# Designing a minibinder against a VapC family toxin

The target is a type II toxin-antitoxin system VapC family toxin from Burkholderiaceae.

Target sequence: MKCYLLDTNIISHIVRNESKVIQKLFSLPVTAIYISVITYAEIQYGLHKRPNAKTLRNTINELLKRVEIVEWDQRAANAYGKVRAELEVRGKSMDSMDLLIASQAIANKMTLVSDDKVFVNIKVLKLENWLKS

Starting binder sequence: SRERRRIRREYERVYREFERKARELERARGRPGAERIEREIERLIREYARLTDRYKRVREEDDDDDDDGDDDEYLALMYMRFLELWEFVYRA

Nothing here is measured in a lab: the structures are computed, and every effect is judged from those predictions.

## Round 1: What does E87D do?

Binder E87, in helix 3, rests against target R66 and forms a salt bridge with it. With aspartate in its place, the design ranks higher, and E87D becomes part of the parent sequence, the best design so far.

D87 keeps both the contact and the salt bridge, so the contacts alone do not explain the gain. One possibility is that the shorter side chain holds the same negative charge in place with less flexibility.

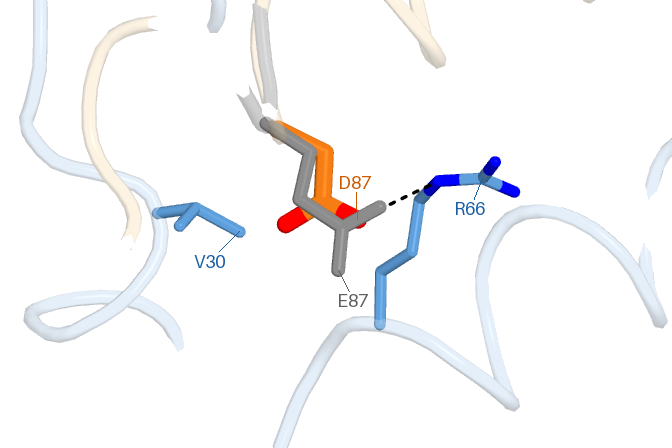
E87D is shown near target V30 and R66, with the old side chain in gray, the new one in orange and target residues in blue. Only one of the repeated predictions is pictured each time, with dashes for its possible hydrogen bonds; the text counts only contacts that most of the models share.

## Round 2: How does R46N compare with the parent sequence?

Binder R46, in helix 2, lies against target Q23. The swap is predicted to be harmless but brings no gain, so the parent sequence keeps R46.

N46 forms a hydrogen bond to Q23, while binder I45 loses its contact with that residue. The changes may offset each other, and an exposed hydrogen bond often adds little because water can satisfy the same groups.

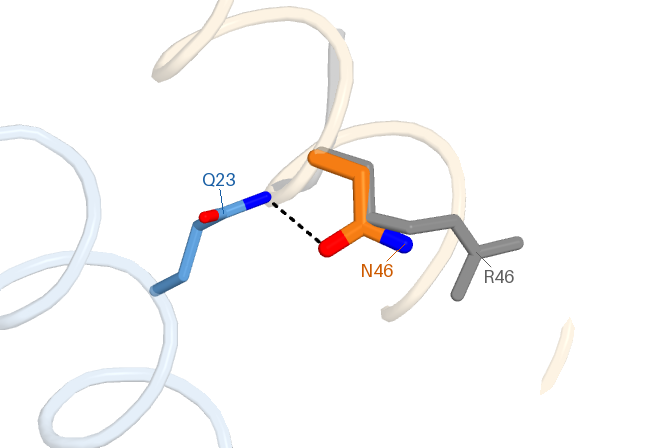
R46N is shown beside target Q23.

## Round 3: What happens with I45L?

In helix 2, binder I45 touches target Q23 and F26. The predicted effect of leucine is negative, and the swap is dropped.

L45 reaches F26 but no longer Q23. Elsewhere, binder Y79 loses target V15, and binder E73 gains a hydrogen bond to target T55. Leucine is the same size as isoleucine but branches farther from the backbone, so shape is a likely cause.

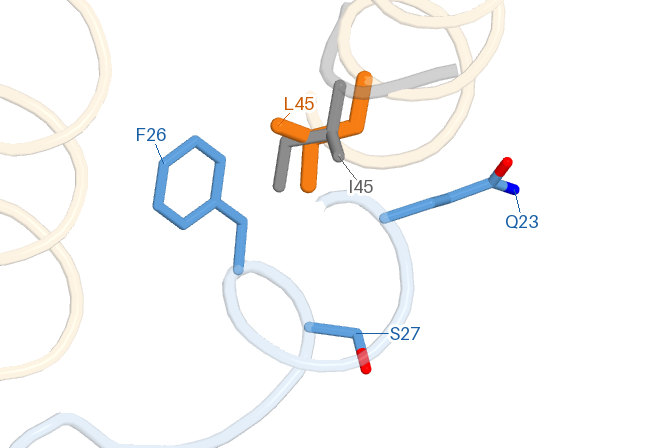
I45L is shown with target Q23, F26 and S27.

## Round 4: How does R91Y fare?

Binder R91, at the end of helix 3, makes a hydrogen bond to the backbone of target R66. The tyrosine variant ranks worse, so arginine stays.

Y91 settles against target V30 and T31, and the hydrogen bond disappears. Arginine's long, flexible side chain is well suited to reaching a backbone carbonyl, and the ring's new contacts apparently do not replace that interaction.

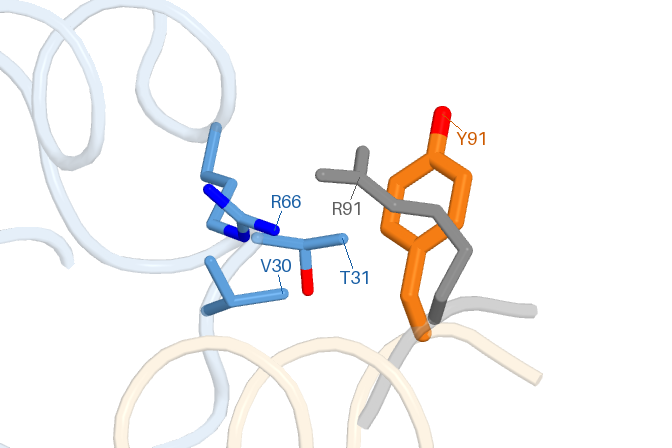
R91Y is shown with target V30, T31 and R66.

## Round 5: What is the effect of T52S?

Binder T52, in helix 2, sits against N17 in a target loop. Serine is predicted to be harmful here and is not carried forward.

S52 only grazes N17. Serine keeps threonine's hydroxyl but lacks its methyl group, which suggests that this small piece of bulk helps fill the space beside the loop.

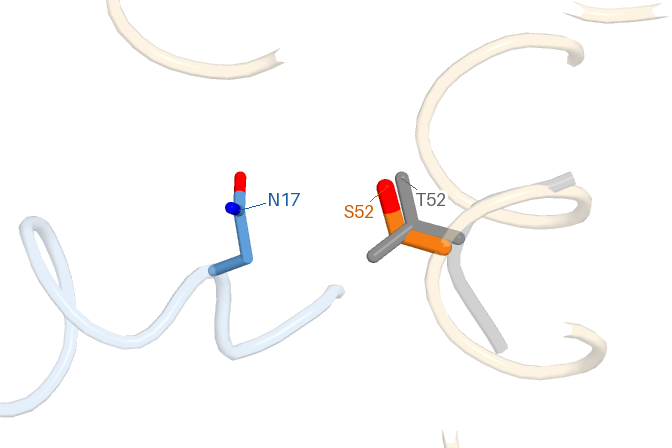
T52S is shown beside target N17.

## Round 6: Where does L75F rank?

Binder L75, in helix 3, uses its backbone to make a hydrogen bond with target N17. The swap ranks lower than the parent sequence, which retains leucine.

F75 has only faint contact with N17, and binder M80 loses target N58. Phenylalanine offers the same backbone groups, so the bond is probably lost indirectly, with the larger ring shifting how the helix sits.

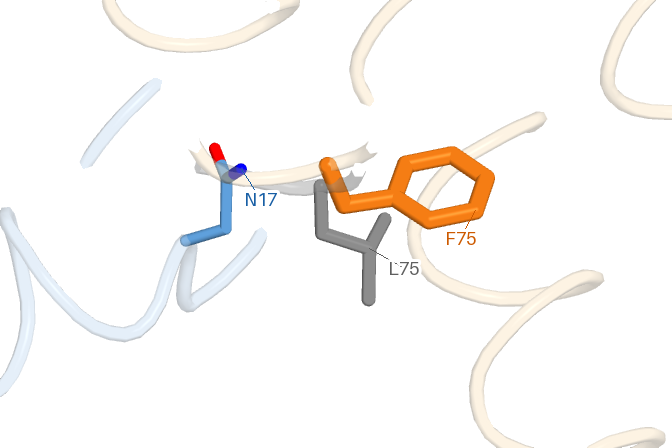
L75F is shown beside target N17.

## Round 7: What does D53Y change?

Binder D53, in helix 2, forms a hydrogen bond with target S19. Tyrosine has a negative predicted effect, and D53 remains.

Y53 hardly reaches S19. A hydrogen bond appears between binder E73 and target T55 without rescuing the design. A compact carboxylate is a good partner for a serine hydroxyl, whereas tyrosine probably carries its own polar tip too far out.

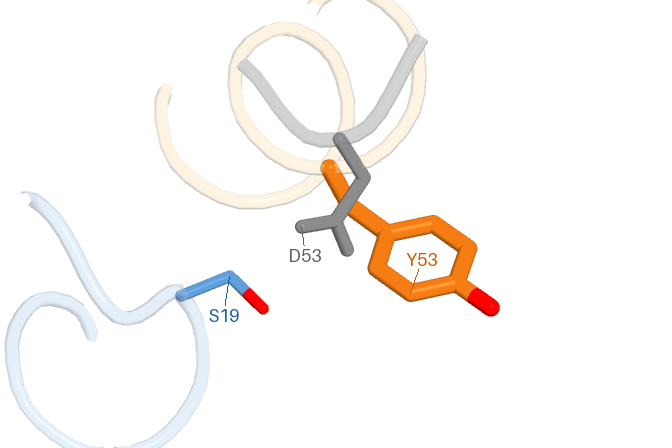
D53Y is shown beside target S19.

## Round 8: What follows from Y79L?

Binder Y79, in helix 3, contacts target I14, V15, I22 and T59 and makes a hydrogen bond to the backbone of T59. This swap is predicted to be helpful, so Y79L joins E87D in the parent sequence.

L79 gives up the hydrogen bond but touches the same residues. Binder W86 now also reaches target V67, while binder L83 loses target R66. This patch is largely hydrophobic, and leucine may fill it more comfortably than a bulky ring with a hydroxyl to accommodate.

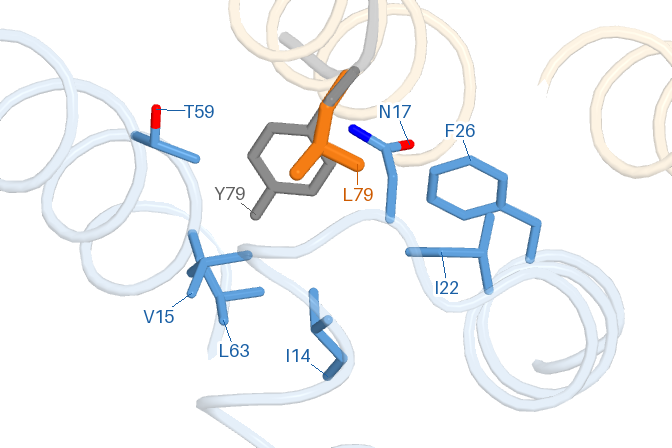
Y79L is shown among target I14, V15, N17, I22, F26, T59 and L63.

## Round 9: How does Y90V compare?

Late in helix 3, binder Y90 covers target L28, P29 and V30. With valine there, the design ranks worse, and the parent sequence is unchanged.

V90 keeps P29 and V30 but loses L28. It is probably too short to span this stretch, and its branching next to the backbone is also less favorable in a helix.

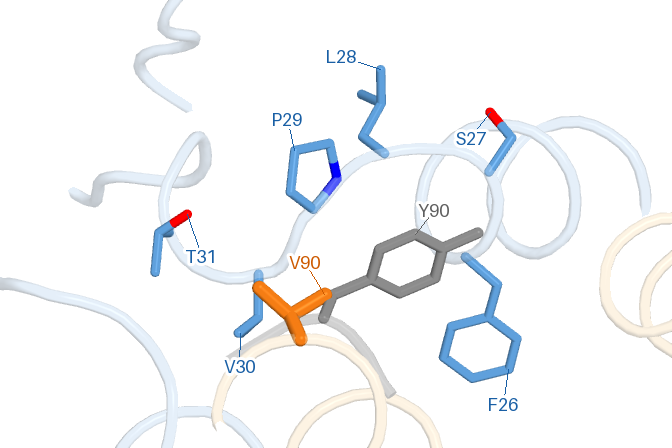
Y90V is shown with target F26, S27, L28, P29, V30 and T31.

## Round 10: What does R91Y do alongside L79?

In the current parent sequence, binder R91 touches target V30 as well as bonding to the backbone of target R66. The predicted effect is negative, as in round 4, and the swap is discarded.

This time Y91 merely brushes V30, and binder W86 loses target V67. The hydrogen bond to R66 vanishes in both backgrounds, making it the likeliest reason that arginine is preferred.

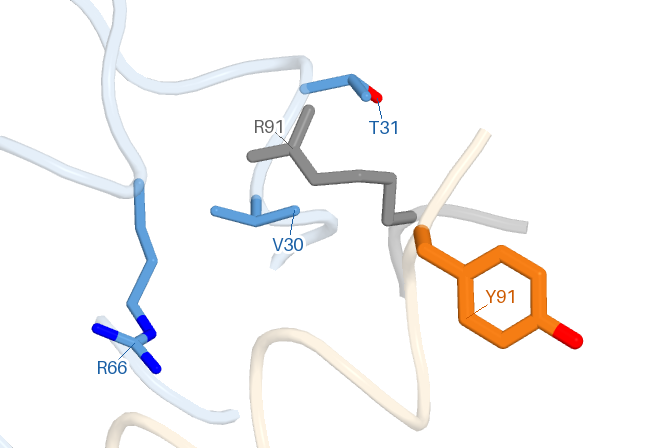
R91Y is shown in the L79 background with target V30, T31 and R66.

## Round 11: What happens with F82Y?

Binder F82, in helix 3, leans on target F26. The tyrosine version ranks lower, so phenylalanine is kept.

Y82 still contacts F26, and the contacts offer no clear explanation. The added hydroxyl may be costly in nonpolar surroundings if it finds no partner.

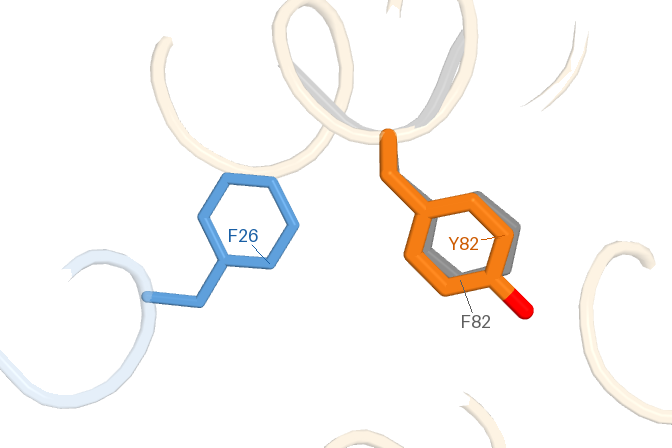
F82Y is shown beside target F26.

## Round 12: What is the effect of L79A?

Binder L79 fills the patch formed by target I14, V15, I22 and T59. Alanine ranks far worse, and leucine stays in the parent sequence.

A79 makes only glancing contact with target N17 and T59. Binder L83 loses target E62 and binder W86 loses target V67, although binder A76 picks up target T55. A methyl group probably leaves the patch unfilled. Together with round 8, this suggests a best fit at intermediate size, with leucine ahead of both tyrosine and alanine.

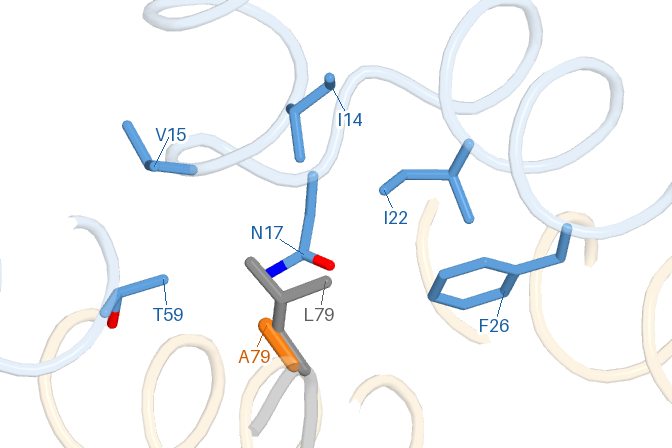
L79A is shown among target I14, V15, N17, I22, F26 and T59.

## Round 13: How does Y48N fare?

Binder Y48, in helix 2, makes a hydrogen bond to target N17 and lies against target I22 and F26. The swap is predicted to be harmful and is left behind.

N48 loses the hydrogen bond and only skims I22 and F26. Binder L79 gains target N17, while binder Y90 loses target V30. Tyrosine seems to do two jobs, covering nonpolar residues with its ring and reaching N17 with its hydroxyl, and asparagine is likely too short for either.

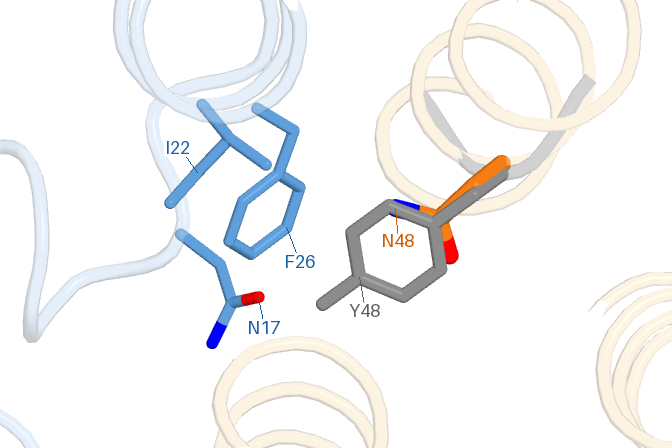
Y48N is shown with target N17, I22 and F26.

## Round 14: What does D72E change?

Binder D72, in helix 3, has no consistent contact with the target. The predicted effect of glutamate is neutral, and the parent sequence keeps aspartate.

E72 does not engage the target either. Preserving the charge at a position outside the interface plausibly leaves little to change.

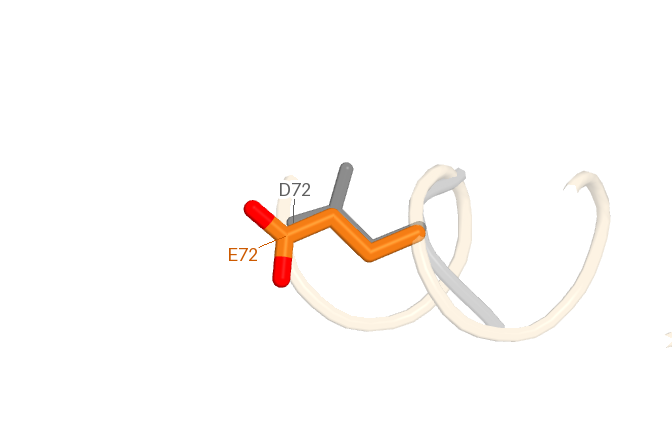
D72E is shown with no target residue close enough to be drawn.

## Round 15: Where does E42L rank?

Binder E42, in helix 2, makes no lasting contact with the target. The leucine variant ranks about level with the parent sequence and is not adopted.

L42 does gain a contact, with target S27. A small polar residue at the rim probably offers leucine too little nonpolar surface for this to matter.

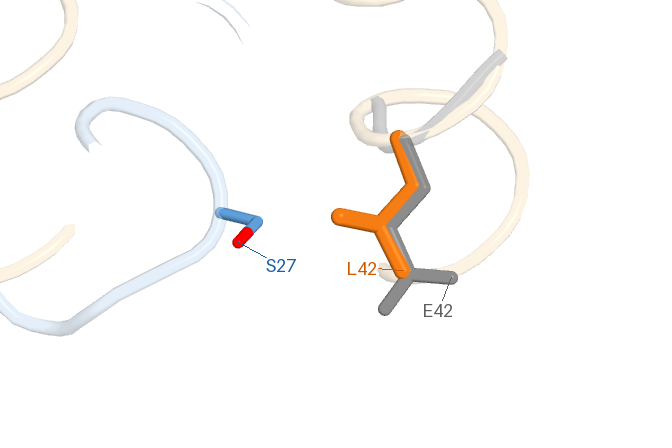
E42L is shown beside target S27.

## Round 16: What follows from A92Q?

Binder A92, the last residue of the chain, lies just beyond helix 3 and does not reliably touch the target. Glutamine leaves the ranking essentially unchanged, so alanine stays.

Q92 finds no steady partner on the target, and its longer side chain probably just extends into solvent.

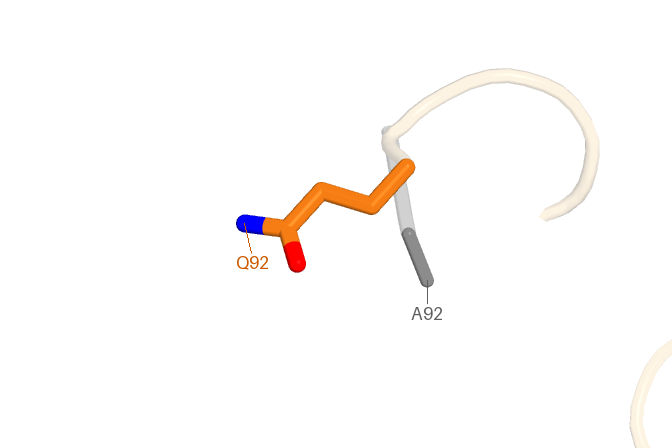
A92Q is shown with no target residue near enough to be drawn.

## Round 17: What does Y90Q do?

Binder Y90 lies across target L28, P29 and V30. Glutamine is predicted to be harmless, but with no gain it is not carried forward.

Q90 preserves the contacts with L28, P29 and V30, though binder W86 loses target V67. Set beside valine in round 9, this suggests that reach matters more here than an aromatic ring.

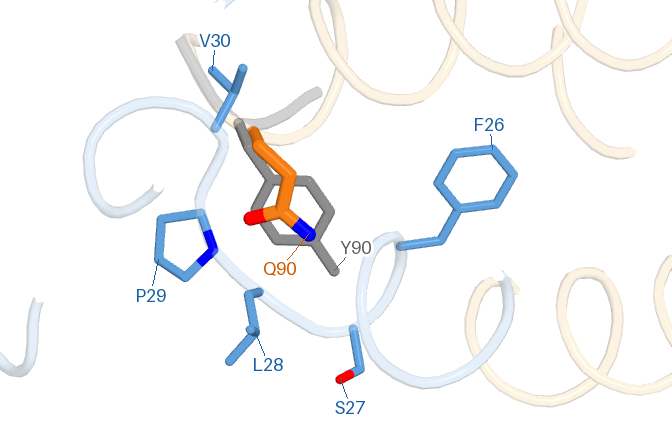
Y90Q is shown with target F26, S27, L28, P29 and V30.

## The best design

The best design overall is Y79L/E87D. It ranks higher than the starting binder, and its interface is predicted with confidence.

Final binder sequence: SRERRRIRREYERVYREFERKARELERARGRPGAERIEREIERLIREYARLTDRYKRVREEDDDDDDDGDDDEYLALMLMRFLELWDFVYRA

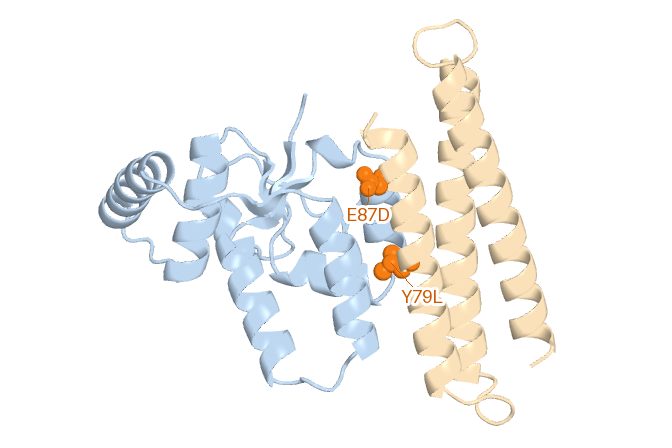
The whole final complex is shown with the target in pale blue, the binder in pale orange and the side chains that differ from the start as orange spheres.

## What this target wants from a binder

The predictions favor a nonpolar center supplied by binder helices 2 and 3. Binder position 79 shows the largest effect, with leucine preferred against target I14, V15, I22 and T59. Around target F26, the favored binder residues are isoleucine at 45, tyrosine at 48 and phenylalanine at 82. Binder M80, L83 and W86 also contact the target broadly, but their importance is untested.

Around that center, the predictions favor precisely placed polar groups. Target N17 is met by the hydroxyl of binder Y48, the backbone of L75, the side chain of T52 and the untested K56. Target S19 suits aspartate at binder position 53. Target R66 suits aspartate at binder position 87 for its charge and arginine at 91 for its backbone. Binder position 90 appears to need enough length to span target L28 to V30, which both tyrosine and glutamine provide.

The predictions argue against shrinking binder positions 48, 52 and 90 to asparagine, serine and valine, respectively, and especially against alanine at 79. They also disfavor aromatic replacements at 53, 75 and 91, a hydroxyl at 82 and leucine at 45. The swaps tried at binder positions 42, 46, 72 and 92 make little difference, even when they add a contact or a hydrogen bond.